# Mutations in a minibinder against ribosomal protein uS11

The target was small ribosomal subunit protein uS11.

Target sequence: MAKTNNAKTVSTSEKKRKQKKFNIQKAQAHIHASFNNTIITITNEKGEAITWSSGGALGYKGSKKSTPFVAQQAAASCAKILKDYGVQEISIFVKGLGPGREAAIRGIQGTGLAVLSIKDVTSAPHNGCRAPRAPRK

Starting binder sequence: SPYEAMLRREIQEGLRRGEELLEEMKEIGAPDSTVAIMRELYNSARDMVEAGEGSLENQLDYVEIVVKSLEDYVRLRKAYNASQ

Backbone model:
Amino acid sequence: MAKTNNAKTVSTSEKKRKQKKFNIQKAQAHIHASFNNTIITITNEKGEAITWSSGGALGYKGSKKSTPFVAQQAAASCAKILKDYGVQEISIFVKGLGPGREAAIRGIQGTGLAVLSIKDVTSAPHNGCRAPRAPRK
Amino acid sequence: SPYEAMLRREIQEGLRRGEELLEEMKEIGAPDSTVAIMRELYNSARDMVEAGEGSLENQLDYVEIVVKSLEDYVRLRKAYNASQ
């Protein structure tokens, strides 16, 4: 039965609480950029997810969800949330060569966070190794 | 066609793996709020598949990168836990 009445107490208290505790902390951005899609996931160093975004999460439909413009907007959205939490430093880990790769990186850089590193983490350890389902072993 | 049947099977395997990863997050101690955030990411892939949006290849591509994002989180959390 309880509706509508729960929201107003929480939103007022929420603004007042957690603002001082942020201190300097680092976050990590994990960008996955395939040809058709770009996903950004933000974590802290303790393995806690903070937020995520993608073209679909921004409400794009039908046409093209993986355009560089959409990837940039998704990344900027994530980075603004981090700045609201007081995060000052971010490390970027990127996988894939899709068209949103550079745009997502730029979307994070344009928000004023200090980018500590940008690393391509696409590679597997073994060169030439295949992991298909052919159950030869 | 046999090719399309294979794509559909791989899509469903990916979705099943995503569910398993969400459960694993709970088992390794991820906060409920974090699991909910990751579930929303997973649901974006499931919704695309259920709506039949895009080609089967596009659906598989999205399912796969969502699963990779979930796997990266689980791996990150496990490494943090092991360093405690």
């Amino acid at each position: 039965m309880a509706k509508t009445n729960n929201a107003k107490t929480v939103s007022t208290s929420e603004k007042k609480r957690k603002q001082k505790k942020f201190n300097i902390q680092k976050a990590q951005a994990h960008i996955h950029a395939s040809f058709n899609n770009t996903i950004i996931t933000i974590t802290n160093e303790k393995g806690e997810a903070i937020t995520w975004s993608s073209g679909g999460a921004l409400g794009y439909k039908g046409s093209k969800k993986s355009t560089p413009f959409v990837a940039q907007q998704a990344a900027a959205s994530c980075a603004k949330i981090l700045k609201d939490y007081g995060v000052q430093e971010i490390s970027i880990f990127v996988k894939g060569l899709g068209p949103g790769r550079e745009a997502a990186i730029r979307g994070i850089q344009g928000t004023g966070l200090a980018v500590l590193s940008i690393k391509d983490v696409t590679s597997a350890p073994h060169n030439g190794c295949r992991a298909p389902r052919a159950p030869r072993k | 066609s046999p090719y399309e049947a294979m794509l559909r099977r791989e899509i469903q395997e990916g979705l099943r793996r995503g569910e398993e990863l969400l459960e694993e997050m709970k088992e390794i101690g991820a906060p409920d709020s974090t699991v909910a955030i990751m579930r929303e990411l997973y649901n974006s892939a499931r919704d695309m598949v259920e709506a039949g949006e895009g080609s089967l290849e596009n659906q598989l591509d999205y399912v796969e990168i969502v699963v990779k994002s979930l796997e990266d989180y689980v791996r990150l959390r496990k490494a943090y836990n092991a360093s405690q």

Every structure and outcome below was predicted by a model, and none was measured.

## Design 1: G54D

G54D was predicted to render the binder more potent than the starting design, the first baseline. G54, in a binder loop, had no lasting contact with the target. D54 formed a salt bridge with target K65 and a hydrogen bond to the backbone of target G62. The carboxylate probably helped by placing a negative charge beside a lysine-rich stretch of the target. G54D was carried forward.

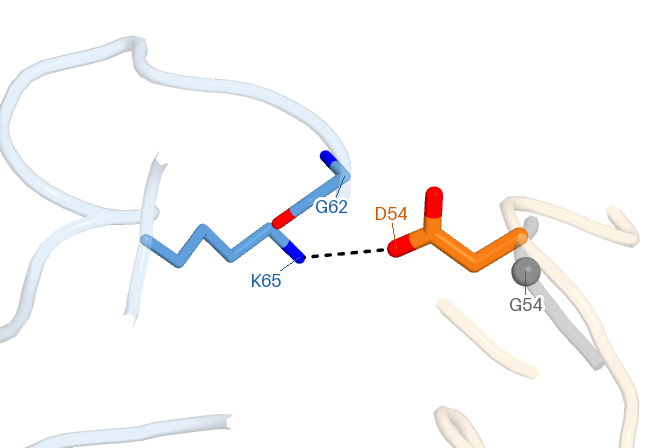
G54D beside target G62 and K65, with the old side chain in gray, the new one in orange and target residues in blue. Only one of the repeated predictions is pictured each time, with dashes for its possible hydrogen bonds; some don't hold up in repeat predictions, and the text doesn't count them.

## Design 2: V66F

V66F made the binder far looser than the baseline in the prediction. V66, on binder helix 3, had rested against target I39, and the variant could not be placed reliably on the target. A phenyl ring may have been too bulky for a space that suited valine. V66 stayed.

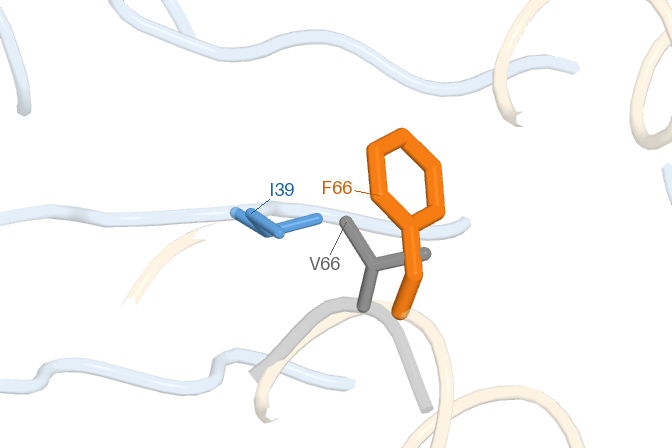
V66F near target I39, overlaid on the baseline pose.

## Design 3: I37V and D61T

For this binder, I37V with D61T was predicted to hinder binding severely. I37, on helix 2, had packed against target A49 and I50. D61, on helix 3, had hydrogen-bonded to target S34 and N37 and touched target N36. Both replacements shortened a side chain's reach, but with no dependable model of the complex and no separate tests, neither could be singled out. Both were dropped.

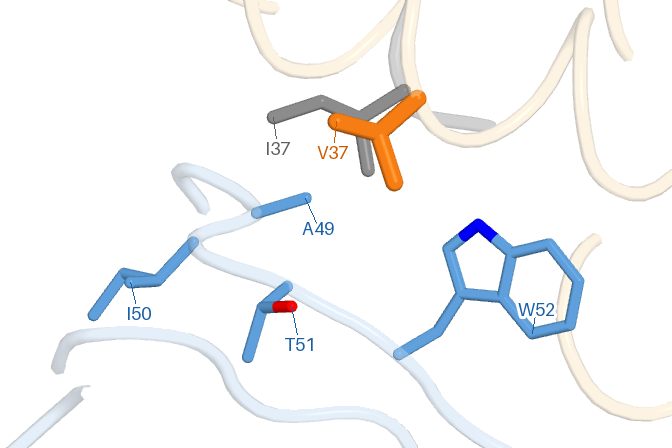
I37V with target A49, I50, T51 and W52, overlaid on the baseline pose.

## Design 4: E40V

The E40V variant was predicted to bind the target far worse than the baseline. E40, on binder helix 2, had lain against target W52, and the variant found no convincing binding position. Glutamate can lay its methylene groups along an aromatic ring. Valine, short and branched next to the backbone, may have lacked that reach and suited the helix less well. The baseline stood.

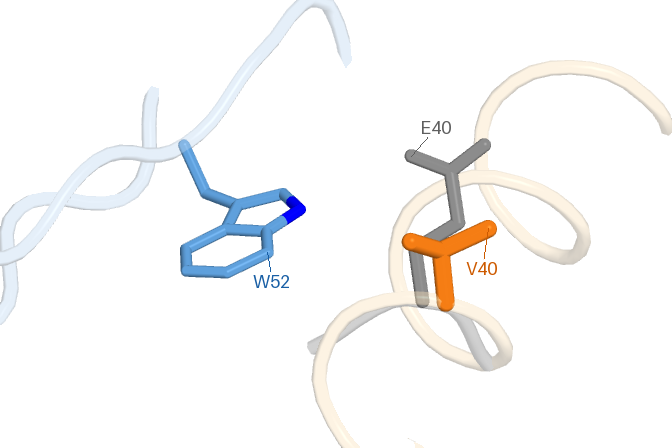
E40V beside target W52, overlaid on the baseline pose.

## Design 5: I37E and I65L

With I37E and I65L, the binder's computed hold on the target was far weaker. I37 had covered target A49 and I50, while I65, on helix 3, had nestled among target H32, A33, N37 and I39. The variant's placement was uncertain. A charge against a nonpolar patch, altered branching in a snug site, or both could have been responsible. Both isoleucines were retained.

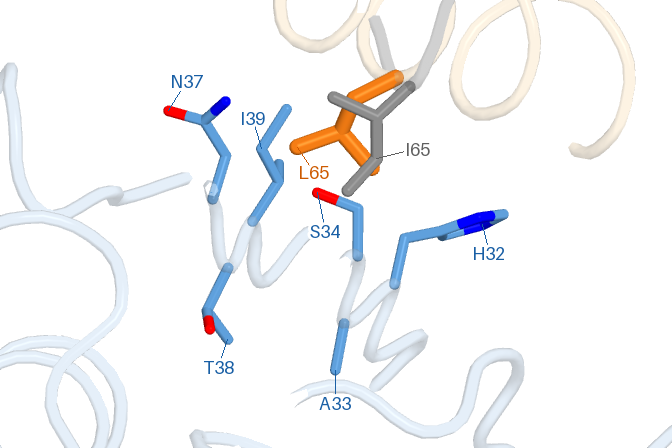
I65L among target H32, A33, S34, N37, T38 and I39, overlaid on the baseline pose.

## Design 6: Y62M

Binding was modelled for Y62M, and the mutation hurt it. Y62, on binder helix 3, had packed against target N37 and I39, and M62 did the same, so the contacts alone did not explain the loss. Perhaps a flexible methionine covered this surface less well than a rigid ring. Y62 stayed.

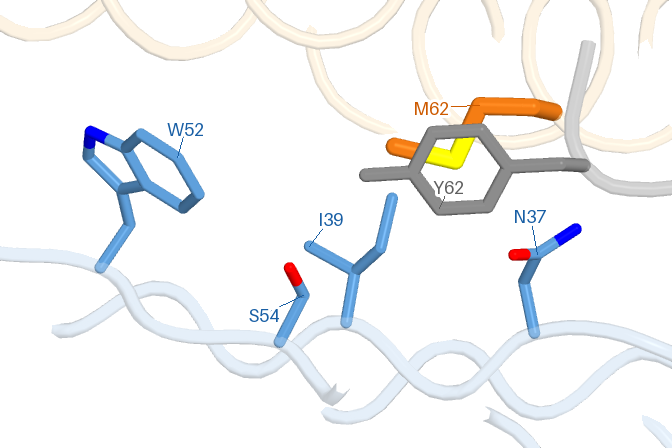
Y62M with target N37, I39, W52 and S54.

## Design 7: S44I

S44I was predicted to leave the binder far less potent than the baseline. S44, on binder helix 2, had only grazed target W52, yet the variant gave no trustworthy complex. A light contact does not guarantee spare room, and isoleucine may have crowded the tryptophan or the binder's own helices. The serine was kept.

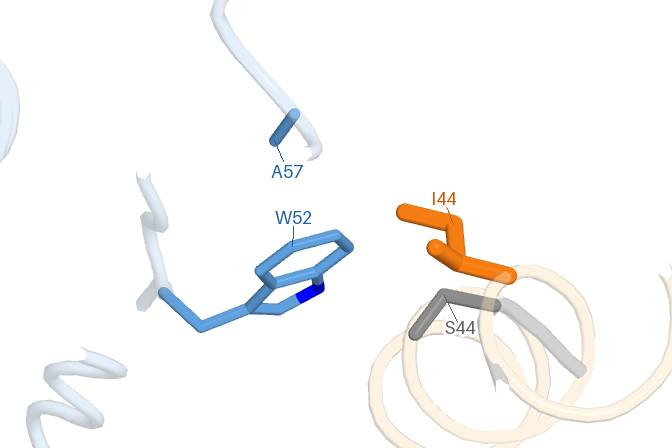
S44I near target W52 and A57.

## Design 8: Y62Q

Y62Q made for a far looser binder in the model. Where Y62 had packed against target N37 and I39, Q62 offered a hydrogen bond to N37. Binder K68 gained contact with target H32, but binder I65 lost target N37 and binder V66 lost target I39. The new bond apparently could not repay the lost packing. Tyrosine, which stayed, thus ranked above methionine and far above glutamine, suggesting a need for a broad, largely nonpolar surface.

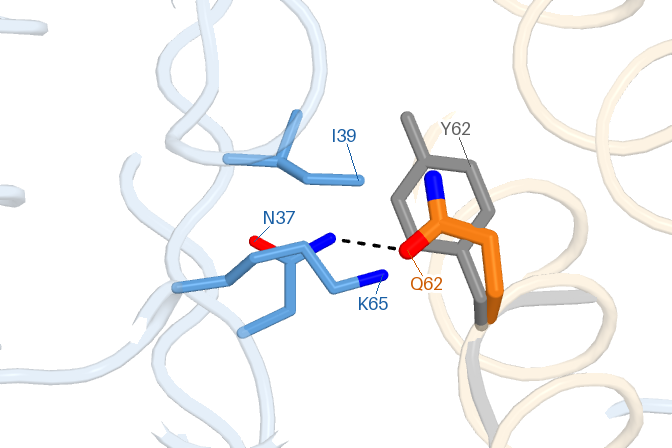
Y62Q with target N37, I39 and K65, with the baseline binder overlaid on the variant's pose.

## Design 9: L41K

For this binder, L41K greatly hindered predicted binding. L41, on helix 2, had spanned target I39 and W52, and no reliable arrangement emerged with lysine. Burying a charge between those hydrophobic side chains would strip it of water, a plausible cause of the loss. The mutation was set aside.

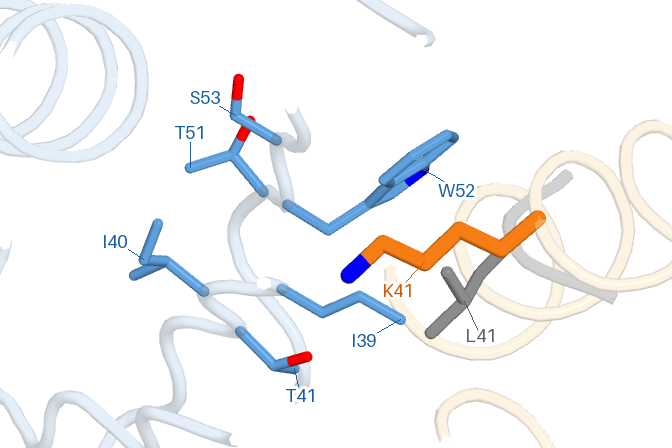
L41K with target I39, I40, T41, T51, W52 and S53, overlaid on the baseline pose.

## Design 10: L41F and V66A

The variant carrying L41F and V66A was predicted to bind far worse than the baseline. Binder L41 and V66 had both met target I39, with L41 also reaching target W52. Enlarging one and shrinking the other kept both nonpolar, yet left the binding position unresolved. Shape therefore seemed to matter alongside hydrophobicity, although each mutation's share was unknown. Neither was kept.

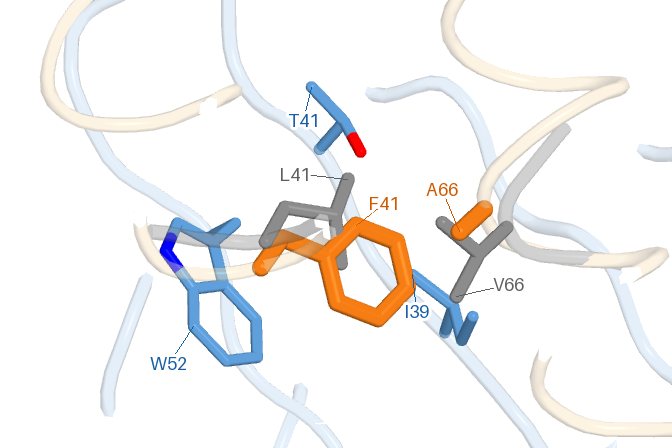
L41F and V66A with target I39, T41 and W52, overlaid on the baseline pose.

## Design 11: S69A and Y80W

With S69A and Y80W, both on helix 3, the binder's predicted hold on the target was stronger. S69 had only brushed target H32, I39 and T41, whereas A69 packed against H32. W80 leaned on target K46, as Y80 had. New packing also appeared between binder D72 and target H32, and between binder Y73 and target T43. Alanine favors helices and tryptophan offers a larger ring, so either could have contributed. Both entered the baseline.

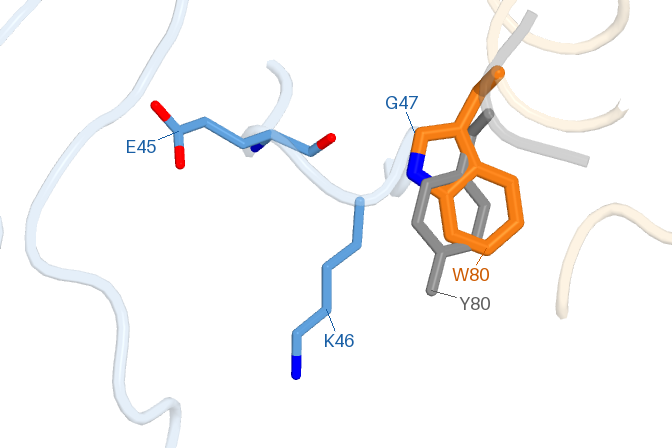
Y80W beside target E45, K46 and G47.

## Design 12: Y73V

Y73V was predicted to render the binder more potent than the new baseline. Y73, on binder helix 3, had packed against target T43 and G47 and hydrogen-bonded to the G47 backbone. V73 merely skimmed target T41, T43 and G47.

Elsewhere, binder T34 gained packing with target E48, binder L76 reached target H30, and the backbone of binder I37 hydrogen-bonded to target W52. Meanwhile, binder I65 lost target H32 and A33, and binder A69 lost target H32. Removing the large ring may have let the helices settle into a better overall fit. Y73V was carried forward.

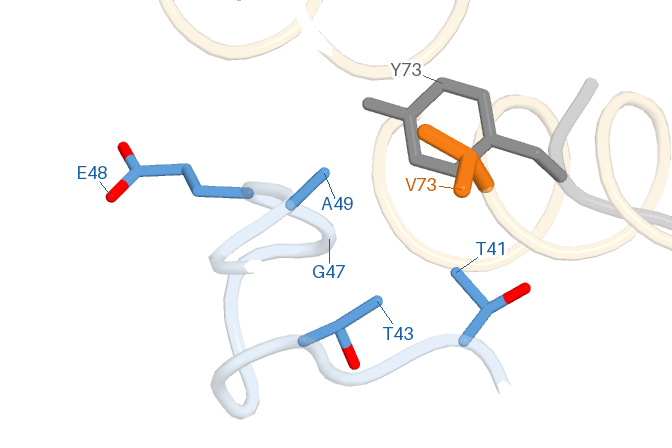
Y73V with target T41, T43, G47, E48 and A49.

## Design 13: R75K

R75K made the modelled binder neither appreciably tighter nor looser. R75, on binder helix 3, had sat near target K95, another positive charge, while K75 had no persistent target contact. The swap kept the charge and added no attraction, which may explain the similar result. The baseline kept R75.

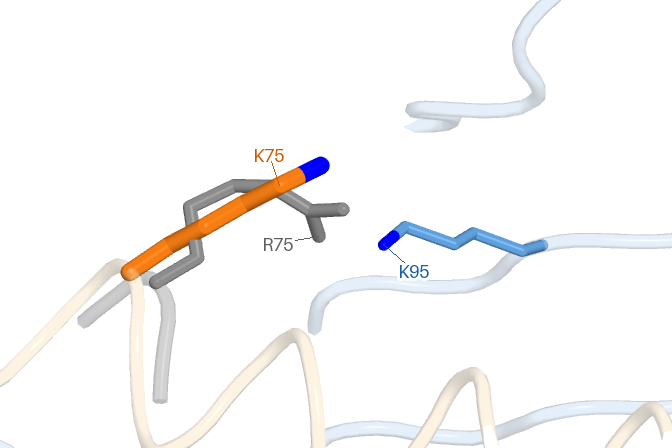
R75K near target K95.

## Design 14: E40Q

For this binder, E40Q was predicted to be roughly binding-neutral. Q40 lay against target W52 just as E40 had. Glutamine has nearly the shape of glutamate without its charge, so the charge appeared dispensable here. E40 remained.

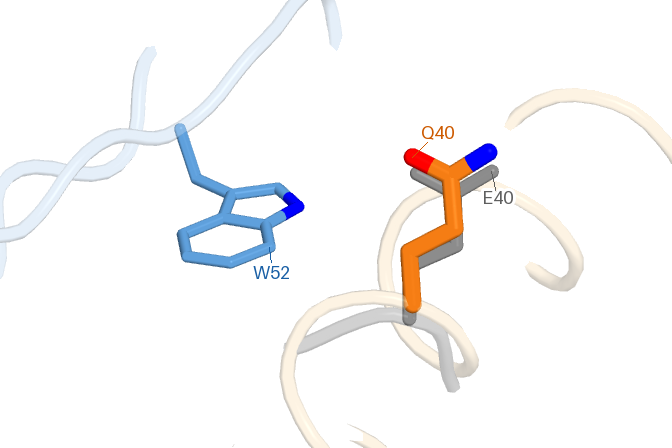
E40Q beside target W52.

## Design 15: N58W and R77A

The variant with N58W and R77A, both on binder helix 3, was computed to bind far worse. N58 had packed against and hydrogen-bonded to target N36. R77 had made a hydrogen bond to the backbone of target K46 and a salt bridge with target E48. The variant had no credible placement. Losing polar anchors toward both ends of the helix, or adding tryptophan's bulk, could explain this, but the effects were not separated. Both mutations were dropped.

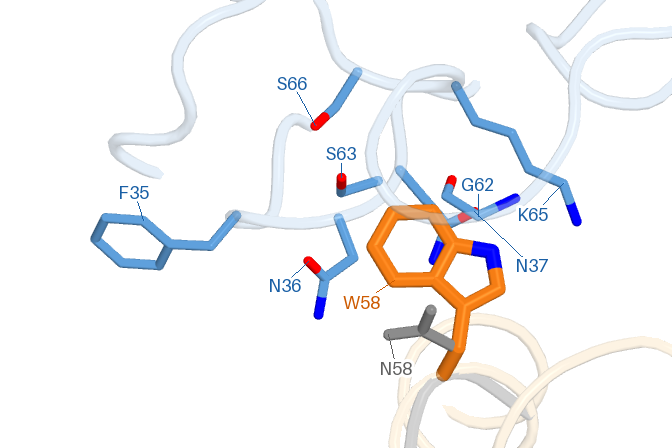
N58W with target F35, N36, N37, G62, S63, K65 and S66, overlaid on the baseline pose.

## Design 16: W80E

In the W80E variant, the binder's expected hold on the target was essentially unchanged. W80, near the end of helix 3, had rested on target E45 and K46. E80 kept the K46 contact, and binder R77 gained packing with target G47. A large ring therefore seemed unnecessary here, though W80 stayed in the baseline.

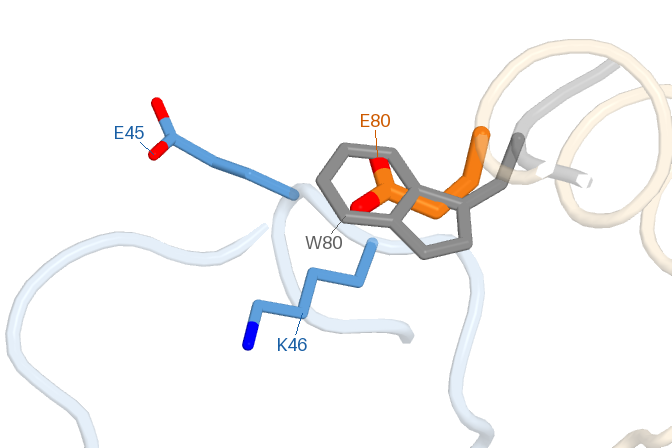
W80E beside target E45 and K46.

## Design 17: E40M

Binding was modelled for E40M, which neither clearly helped nor hurt. Binder M40 preserved the packing of E40 against target W52. Glutamate, glutamine and methionine all begin with an unbranched run of methylene groups, which valine lacks, so reach and shape probably mattered more than polarity. The baseline was unchanged.

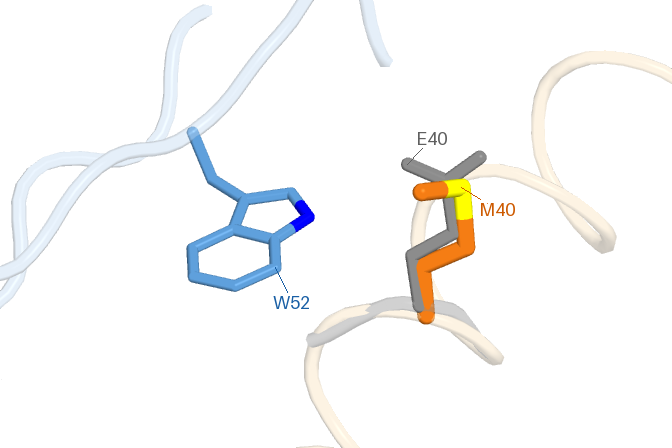
E40M beside target W52.

## Design 18: W80F

W80F was predicted to leave the binder about as potent as the baseline. Binder F80 touched target K46 but gave up target E45, and was not adopted. The tolerance of this position hinted that S69A had mattered more than Y80W in design 11, although neither was tested alone.

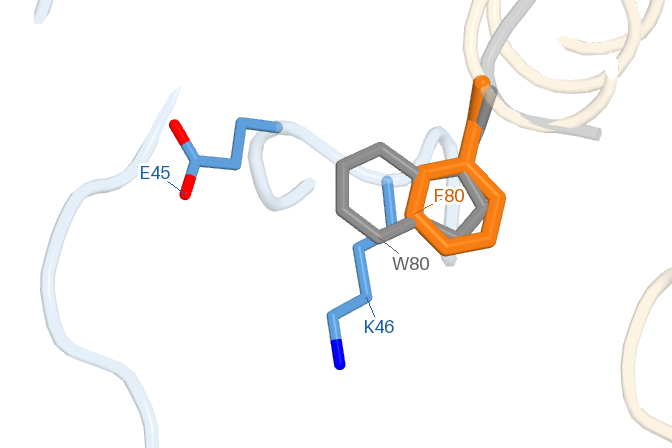
W80F beside target E45 and K46.

## Design 19: E64Y and K68Y

E64Y and K68Y, both on helix 3, made the binder neither noticeably tighter nor looser in the prediction. E64 had lacked a stable target contact, whereas Y64 reached target A131 and P132. Y68 lay against target H32, as K68 had. The contacts did not explain why the extra packing brought no net gain. Neither mutation was kept.

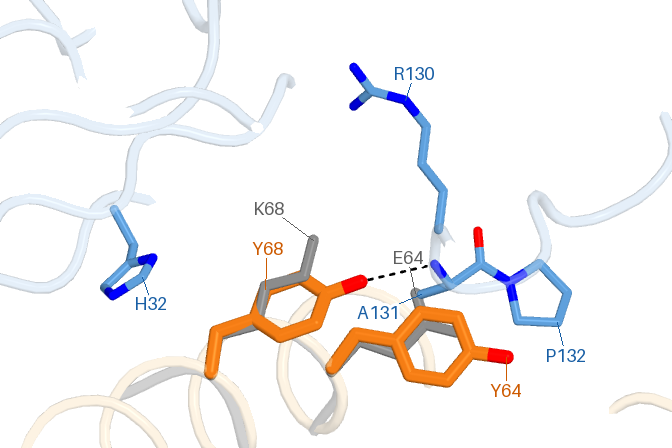
K68Y and E64Y with target H32, R130, A131 and P132.

## The resulting binder

The best overall was design 12, which carried G54D, S69A, Y73V and Y80W. It was predicted to bind far better than the start, and its interface was modelled with confidence.

Final binder sequence: SPYEAMLRREIQEGLRRGEELLEEMKEIGAPDSTVAIMRELYNSARDMVEAGEDSLENQLDYVEIVVKALEDVVRLRKAWNASQ

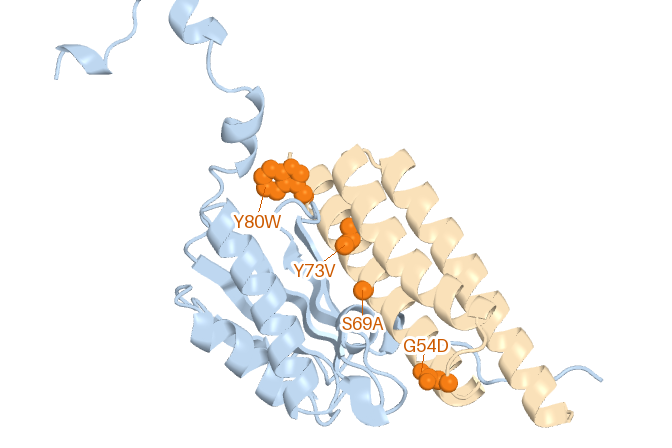
The whole final complex, with the target in pale blue, the binder in pale orange and side chains that differ from the start as orange spheres.

## What uS11 wants from a binder

The predictions favored a closely fitted hydrophobic center over target I39 and W52. On the binder, this meant leucine at 41, tyrosine at 62 and a compact valine at 66, with I37 and I65 extending the packing. Position 40 suited a long side chain without branching next to the backbone, and position 44 favored small serine over isoleucine.

Polar contacts surrounded that center. The predictions favored aspartate at binder position 54, facing target K65. The best design also paired binder N58 with target N36, binder D61 with target S34 and N37, binder D72 with target H32 and K95, and binder R77 with target K46 and E48, although these pairings were not tested individually.

Along binder helix 3, the predictions preferred valine to tyrosine at 73, and possibly alanine to serine at 69. Positions 75 and 80 tolerated the changes tried, as did 64 and 68 together. The clearest things to avoid were a positive charge at 41, extra bulk at 44 or 66, a short branched residue at 40, and loss of the ring at 62.